Substitutions in a nanobody against a Flavobacteriales ankyrin repeat protein

The target, an ankyrin repeat domain-containing protein from Flavobacteriales: MKNLIFLLFVSQFAFASINLNSNNSVEELMLKSIKSNNLDEVKKLLSSRKLSARSVIDGKPLLVHAVLNDNANVVNLLIRYGAQPFTDICSEGLNAMEWSIKSNSYFARAELIVIKILHN

The starting nanobody, numbered sequentially rather than by an antibody scheme: QVQLQESGGGLVQAGGSLRLSCAASGTSNTLKAMGWYRQAPGKERELVAGINDDGTTKYADSVKSRFTISRDNAKNTVYLQMNSLKPEDTAVYYCAALLDIPTLGFYWGQGTQVTVSS

The predicted pose of the binder on its target:
């Protein structure tokens, strides 16, 4: 009971679920889907608004999780749904582009370079 | 200046095969990754297959088990063997290469058309 009420106060009535167990299961499914490069499941979770493309799990934006797994098509999909590769930072203070360099995530880095060029 | 020369595209019947090749020239720098993107009309660009300098590969789910990427480091050349082709594979295919340079280290070719007729 106390943890459910705390979640409501912290979220300020955001799109996030008020069921703590449901939120954990959705987050676990999202991370699994990102890691396995499962675009259909990632898209399903985003389009149903169960998670935002800017959501933070384990101190990292979803986009950082995709970069760390070097899954370029998940990177593209997240950005199309509003993920911010140059402004959103993880708890370590790095954005997705900086992580793509640090982790030698070459396919994710290539995707982020293409996106930067296209926005110029 | 890095140049990417693509070859092997064309028209093929559904169920058929094509082999794409892309040779990189104009650099002594290490090509950290090479790969193939595709874009069909009205669709978003997607990474079809990529290969790092250590041989690590990535594939789009839609092409897994049908396409095989390989690399000849001595020739700075990447290949895409495309088997069991479907009409959904129809797209312009672009070769791409990433150098280990922080700025403008990514290059892509002019593209080659692959058309799969039903």
């Amino acid at each position: 009971m106390k943890n459910l009420i705390f979640l409501l106060f912290v979220s300020q009535f955001a799109f996030a679920s008020i069921n703590l167990n449901s939120n954990n299961s959705v987050e676990e499914l999202m991370l699994k889907s990102i890691k396995s490069n499962n675009l259909d499941e990632v898209k399903k979770l985003l389009s149903s608004r169960k998670l935002s493309a800017r959501s933070v799990i384990d101190g990292k934006p979803l986009l950082v999780h995709a970069v760390l797994n070097d899954n370029a098509n998940v990177v593209n999909l997240l950005i199309r749904y509003g993920a911010q590769p140059f402004t959103d930072i993880c708890s370590e203070g790095l954005n997705a582009m900086e992580w793509s360099i640090k982790s030698n995530s070459y396919f994710a880095r290539a995707e982020l370079i293409v996106i930067k060029i296209l926005h110029n | 200046q890095v140049q990417l020369q693509e070859s092997g595209g064309g028209l093929v019947q559904a169920g058929g095969s094509l082999r794409l090749s892309c040779a990189a020239s104009g650099t002594s720098n290490t090509l950290k990754a090479m790969g193939w993107y595709r874009q069909a009309p009205g669709k978003e660009r997607e990474l079809v297959a990529g290969i790092n300098d250590d041989g690590t590969t990535k594939y789009a789910d839609s092409v897994k088990s049908r396409f095989t990427i390989s690399r000849d480091n001595a020739k700075n050349t990447v290949y895409l063997q495309m088997n069991s082709l479907k009409p959904e594979d129809t797209a312009v295919y672009y070769c791409a290469a990433l150098l280990d340079i922080p700025t403008l280290g990514f290059y892509w070719g002019q593209g080659t058309q692959v058309t799969v007729s039903s």

Every structure and outcome here is a model's prediction, and none was measured in a laboratory.

Round 1. The model said G50R+I51H+F106M greatly weakened the interface relative to the starting design, the first incumbent. The binder's G50 and I51, in CDR2, had only grazed target F107, while its F106, in CDR3, had rested on a hydrophobic helical patch formed by target A110, I113 and V114. The variant had no reliable pose. Arginine may have crowded a spot that held no side chain before, but any of the three substitutions could have been responsible.

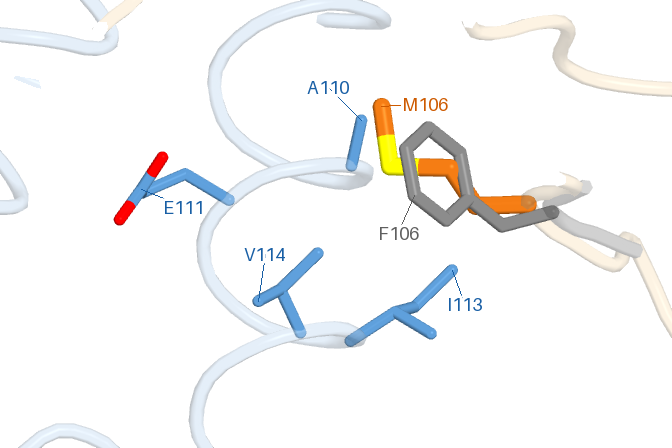
F106M near target A110, E111, I113 and V114, overlaid on the earlier pose, with the old side chain gray, the new one orange and target residues blue. Throughout, dashed lines are the polar contacts of just the one model drawn; some don't hold up in repeat predictions, and the text doesn't count them.

Round 2. The G50L+I51W substitutions were predicted to reduce affinity sharply. Again the model could not place the binder with confidence, although this time CDR3 was unchanged. Altering these two CDR2 residues at the edge of target F107 was therefore enough. Both replacements added hydrophobic bulk, which may have collided with the target or distorted the loop.

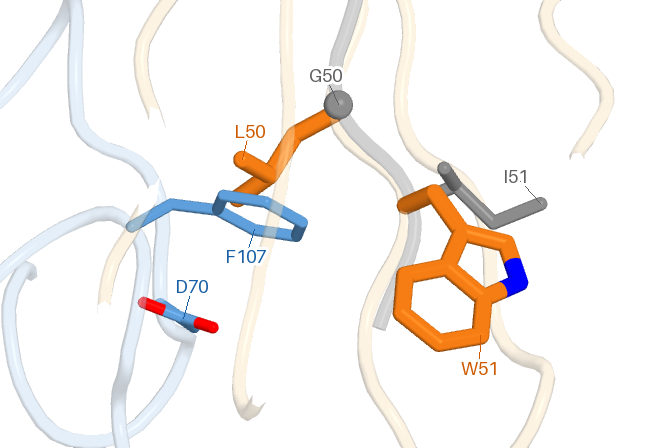
G50L+I51W near target D70 and F107, overlaid on the earlier pose.

Round 3. The K32I+A33L+F106P variant was predicted to bind more weakly than the incumbent. In CDR1, I32 lay against target Y106 as the lysine had, and L33 reached that tyrosine as well as target F107. The binder's P106 still covered target A110, I113 and V114, but its framework R45 lost contact with V114. Such similar contacts did little to explain the decline, though proline may have constrained CDR3 unfavorably.

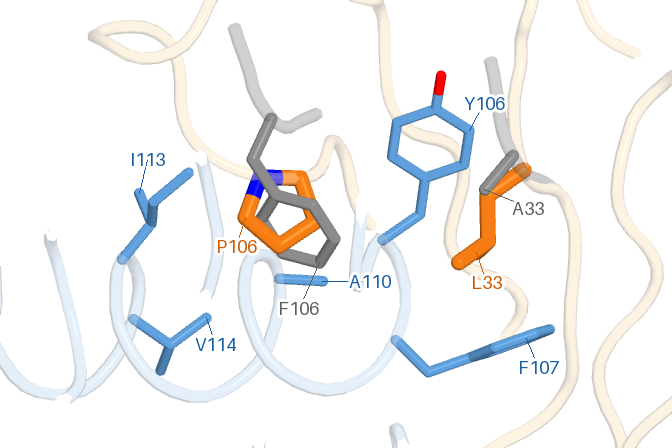
F106P and A33L with target Y106, F107, A110, I113 and V114.

Round 4. With G50D+L98F, predicted target engagement was comparable to the incumbent's. D50 settled against target F107, and F98 in CDR3 extended the leucine's contact with target Y106 to F107 and A110. The pose shifted, bringing framework Y37 onto target F107. In exchange, binder R45 left target V114, binder N52 left F107, and binder K58 lost its hydrogen bond to the target N69 backbone. Gains and losses apparently cancelled, and the starting design stayed.

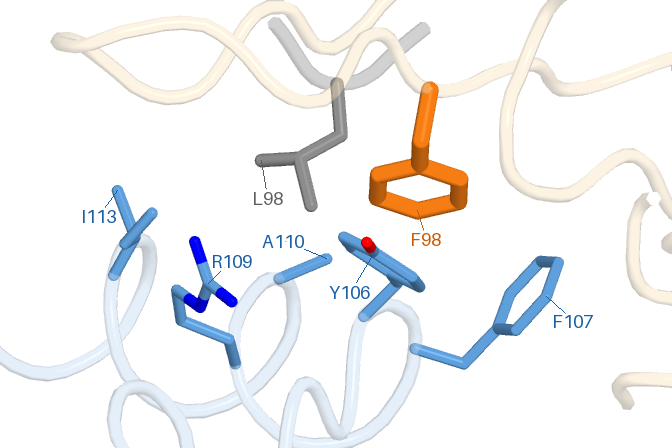
L98F with target Y106, F107, R109, A110 and I113.

Round 5. According to the model, N52T+K58A+L98A severely weakened the interface. No dependable pose emerged. The binder's N52 had lain against target F107 and its L98 against target Y106. K58, in CDR2, had done more, hydrogen bonding to the target's N69 backbone and N71 while lying along D70 and F107. Alanine can supply neither lysine's reach nor its charged tip, making K58A a plausible, though not isolated, cause.

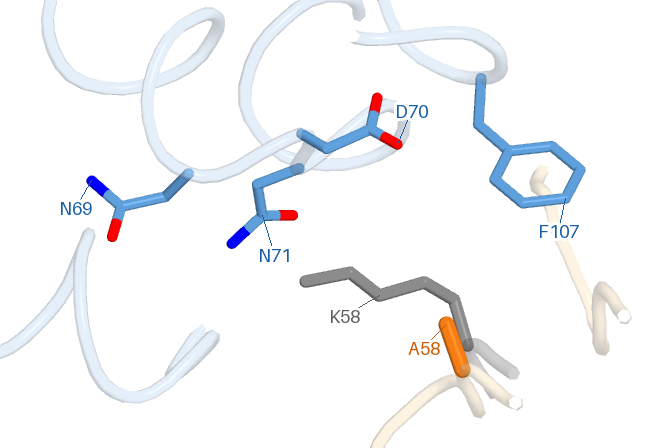
K58A with target N69, D70, N71 and F107.

Round 6. The K58A+D100S pair was expected to lower affinity greatly. The binder again had no trustworthy placement. Its D100, in CDR3, had only brushed target R109, so the larger apparent loss was K58 and its hydrogen bonds around target D70. This strengthened the case for the lysine, although removing a negative charge near R109 could also have mattered.

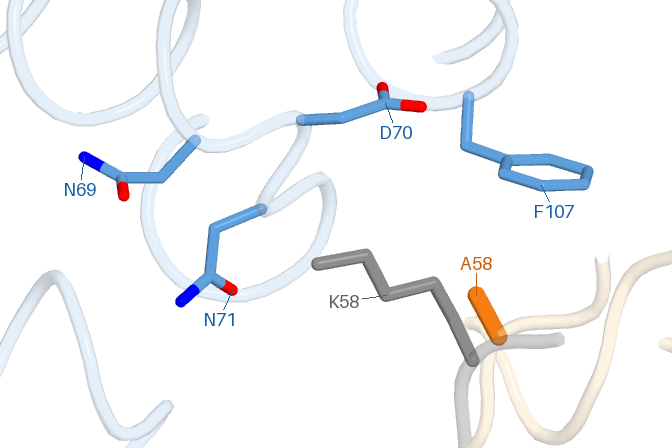
K58A beside target N69, D70, N71 and F107.

Round 7. The G50N+L98F variant was expected to bind on par with the incumbent. N50 met target F107, F98 lay against target Y106 and R109, and framework Y37 again reached F107. Meanwhile, binder N52 and K58 came off F107, and binder R45 came off target V114. As in round 4, position 50 accepted a modest polar side chain alongside L98F, but contacts seemed merely to be traded, and the pair was not kept.

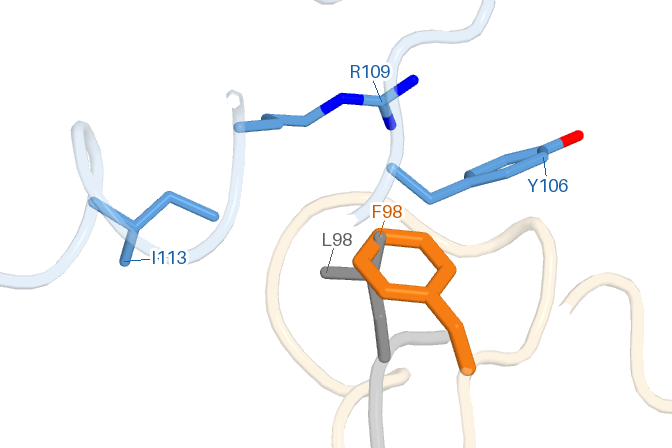
L98F with target Y106, R109 and I113.

Round 8. For G50R+N52L+F106N, modelled engagement fell far below the incumbent's. The variant yielded no credible pose. Both CDR2 substitutions altered the surface facing target F107, and asparagine put a polar amide where phenylalanine had covered target A110, I113 and V114. That was chemically a poor match, but G50R had also been present in round 1, so the cause remained open.

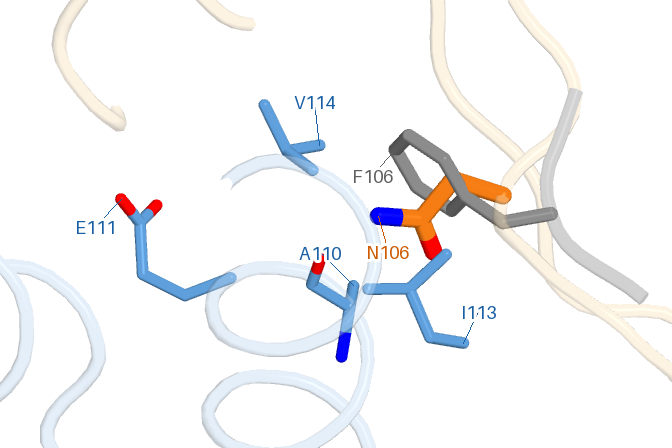
F106N near target A110, E111, I113 and V114, overlaid on the earlier pose.

Round 9. The model indicated that N52T+K58A+L98G left a much weaker interface. As in round 5, it could not settle on a pose. Glycine removed the whole side chain that had met target Y106, and alanine again removed the lysine's hydrogen bonds. Because these accompanied N52T both times, neither round showed what threonine itself did beside target F107.

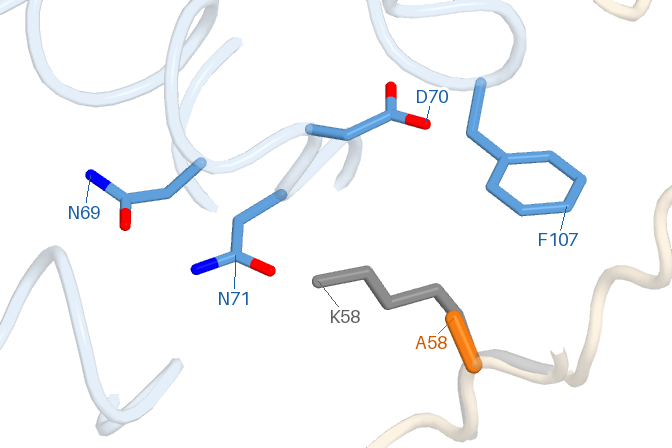
K58A near target N69, D70, N71 and F107, overlaid on the earlier pose.

Round 10. The G50D+F106Y substitutions were computed to cut affinity steeply. No convincing complex formed in the model. D50 had been tolerated in round 4, which cast suspicion on the binder's new tyrosine, whose hydroxyl may have fitted poorly against the nonpolar target A110, I113 and V114. Alternatively, D50 may have depended on having F98 beside it.

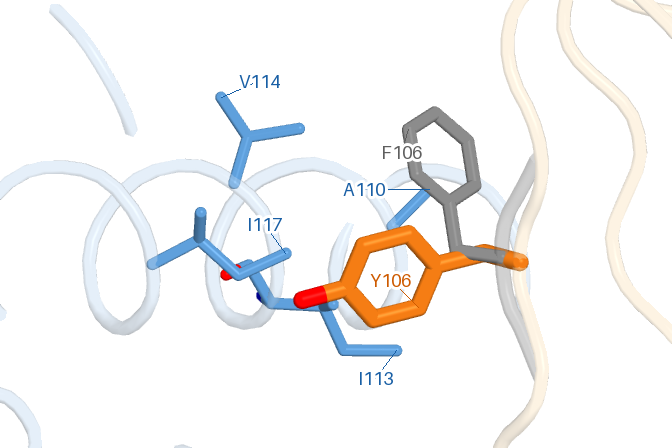
F106Y near target A110, I113, V114 and I117, overlaid on the earlier pose.

Round 11. The N52D+Y59N variant was predicted to show weaker binding than the incumbent. Binder N52 had sat against target F107, whereas D52 only skimmed that ring and target Y106. At CDR2 position 59, both the old and new residues were marginal to target N37. A carboxylate is costly to bury against aromatic rings, which may explain the decline, though losing the tyrosine could have contributed.

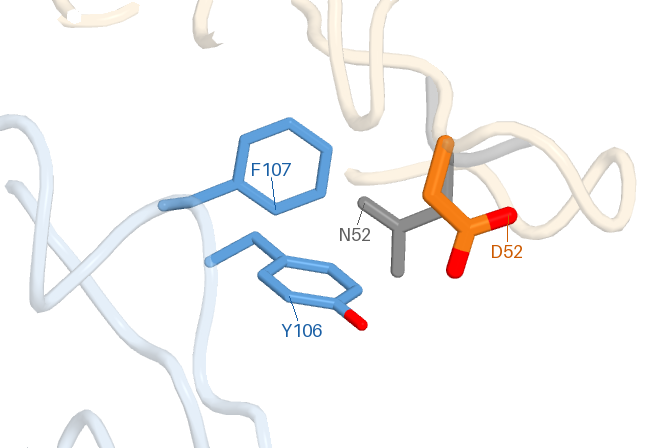
N52D with target Y106 and F107.

Round 12. T56L+L98R reduced predicted target engagement drastically. The binder's position became uncertain. T56, in CDR2, had made only glancing contact with target F107, while L98 had rested on target Y106. Arginine replaced that hydrophobic side chain with a positive charge near target R109, so repulsion was a possible cause, although T56L was never tested separately.

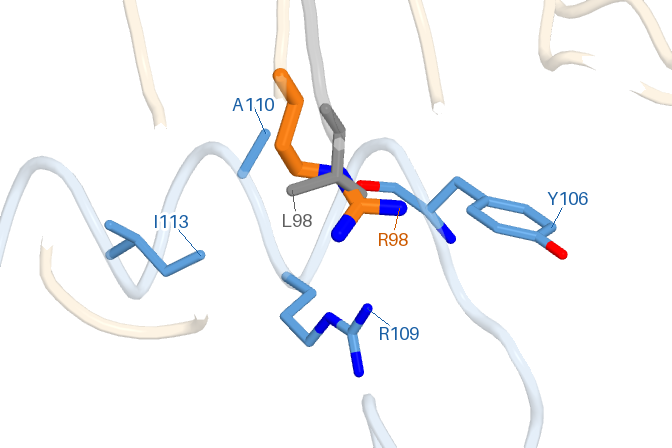
L98R with target Y106, R109, A110 and I113.

Round 13. The model said N52A+F106I strengthened the interface, and this variant became the incumbent. A52 rested on target Y106, where the asparagine had rested on F107. The binder's I106 kept target A110 and I113, but both it and framework R45 lost V114. The contacts alone did not explain the gain. A compact, branched hydrocarbon may have fitted the helix better, or removing the amide may have suited the target's aromatic pair.

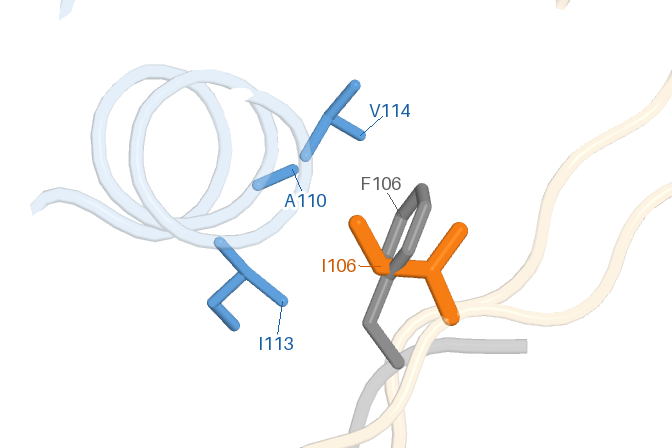
F106I with target A110, I113 and V114.

Round 14. The A33F+I101A substitutions were predicted to reduce affinity relative to the new incumbent. F33 reached target A110 as well as F107, while shortening binder I101 in CDR3 nearly removed its contact with target R109. The pose shifted: binder Y37 and W108 gained target V114, and binder K58 gained a hydrogen bond to the target D70 backbone. However, framework R45 lost its salt bridge to target E111, and framework E44 and L47 no longer sat against target R80 and A72, respectively. The new contacts apparently could not repay these framework losses.

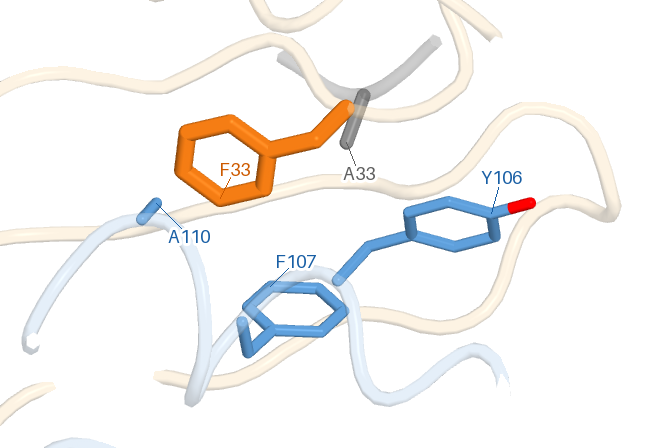
A33F with target Y106, F107 and A110.

Round 15. The A52T+P102S+T103S variant was predicted to bind far more strongly, and it replaced the incumbent. T52 spanned both target Y106 and F107. In CDR3, neither P102 nor T103 had held a steady contact, but S102 now grazed target R109 and S103 formed a backbone hydrogen bond with it. Binder A33 gained target Y106, and binder I101 gained target N104 and Y106, while binder L98 and L104 loosened from target Y106 and I113, respectively. Removing proline may have let the loop settle differently, but the credit belonged to the three substitutions together.

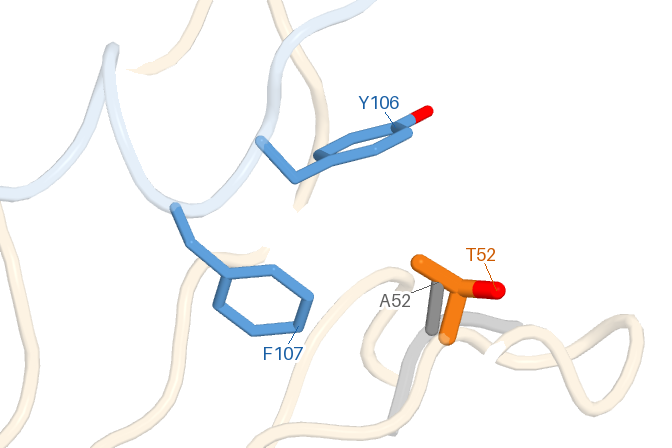
A52T with target Y106 and F107.

Round 16. With L98F+D100F+I101Y, computed engagement was far poorer than the incumbent's. F98 gained target F107 and A110, and F100 only brushed target R109. Binder I101 had nestled among the target's I101, N104, Y106 and R109, with a backbone hydrogen bond to R109, but tyrosine kept no steady contact there. Binder S103 also lost its bond to R109, and binder T52 and K58 left target F107. Three added rings probably disrupted the fit of CDR3.

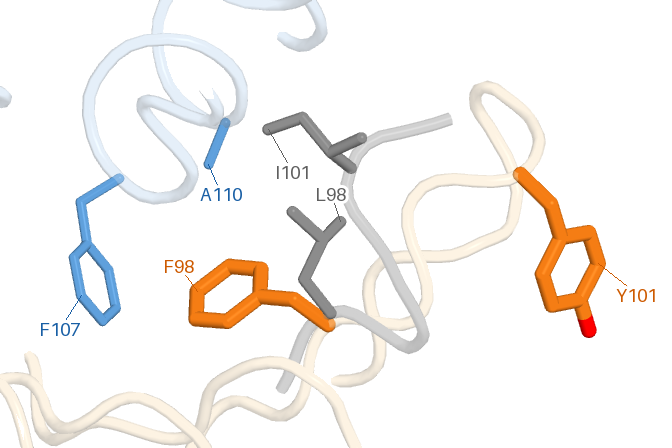
I101Y and L98F with target F107 and A110, the old binder overlaid on the new pose.

Round 17. By the model's account, K32Y+G50T+I106F greatly weakened the interface. Binder K32 had lain against target Y106, G50 at the edge of target F107, and I106 on target A110 and I113. All three grew, and no reliable pose remained. Phenylalanine had been workable at position 106 in the starting design, so crowding at 32 or 50 was at least as plausible a cause.

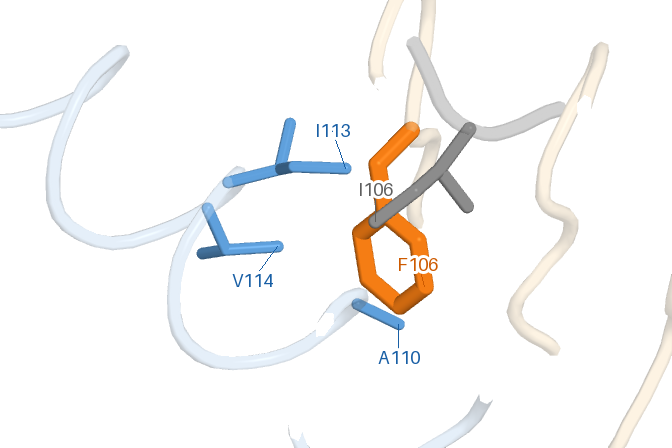
I106F with target A110, I113 and V114.

The best design was the round 15 variant, predicted to bind far better than the start and modelled with a confident interface. It carried N52T, P102S, T103S and F106I: QVQLQESGGGLVQAGGSLRLSCAASGTSNTLKAMGWYRQAPGKERELVAGITDDGTTKYADSVKSRFTISRDNAKNTVYLQMNSLKPEDTAVYYCAALLDISSLGIYWGQGTQVTVSS

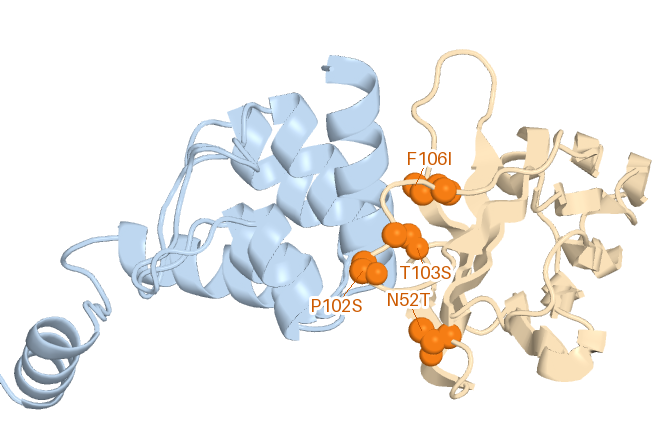
The final complex, with the target pale blue, the binder pale orange and side chains that differ from the start as orange spheres.

The predictions favored a close fit around target Y106 and F107, supplied by binder K32, A33, L47, T52, K58 and I101. Position 52 did best with a small, uncharged side chain, and position 33 with alanine. In CDR3, they favored isoleucine at 101, serines at 102 and 103, and backbone hydrogen bonds from 101 and 103 to target R109. A compact hydrophobic isoleucine at binder position 106 suited target A110 and I113.

The favored designs also kept their polar anchors: binder K58 bonded to target N69 and N71, and framework E44 and R45 formed salt bridges with target R80 and E111. In the final design, backbone hydrogen bonds also joined binder L47 to target N73 and binder Y59 to target N37.

The predictions disfavored variants that shortened K58, put bulk at 50 and 51 or a negative charge at 52, made 98 tiny or charged, placed a polar group at 106, or filled CDR3 with aromatic rings. Glycine remained the safest choice at 50. Because every substitution was tested in combination, these preferences were inferences about individual positions.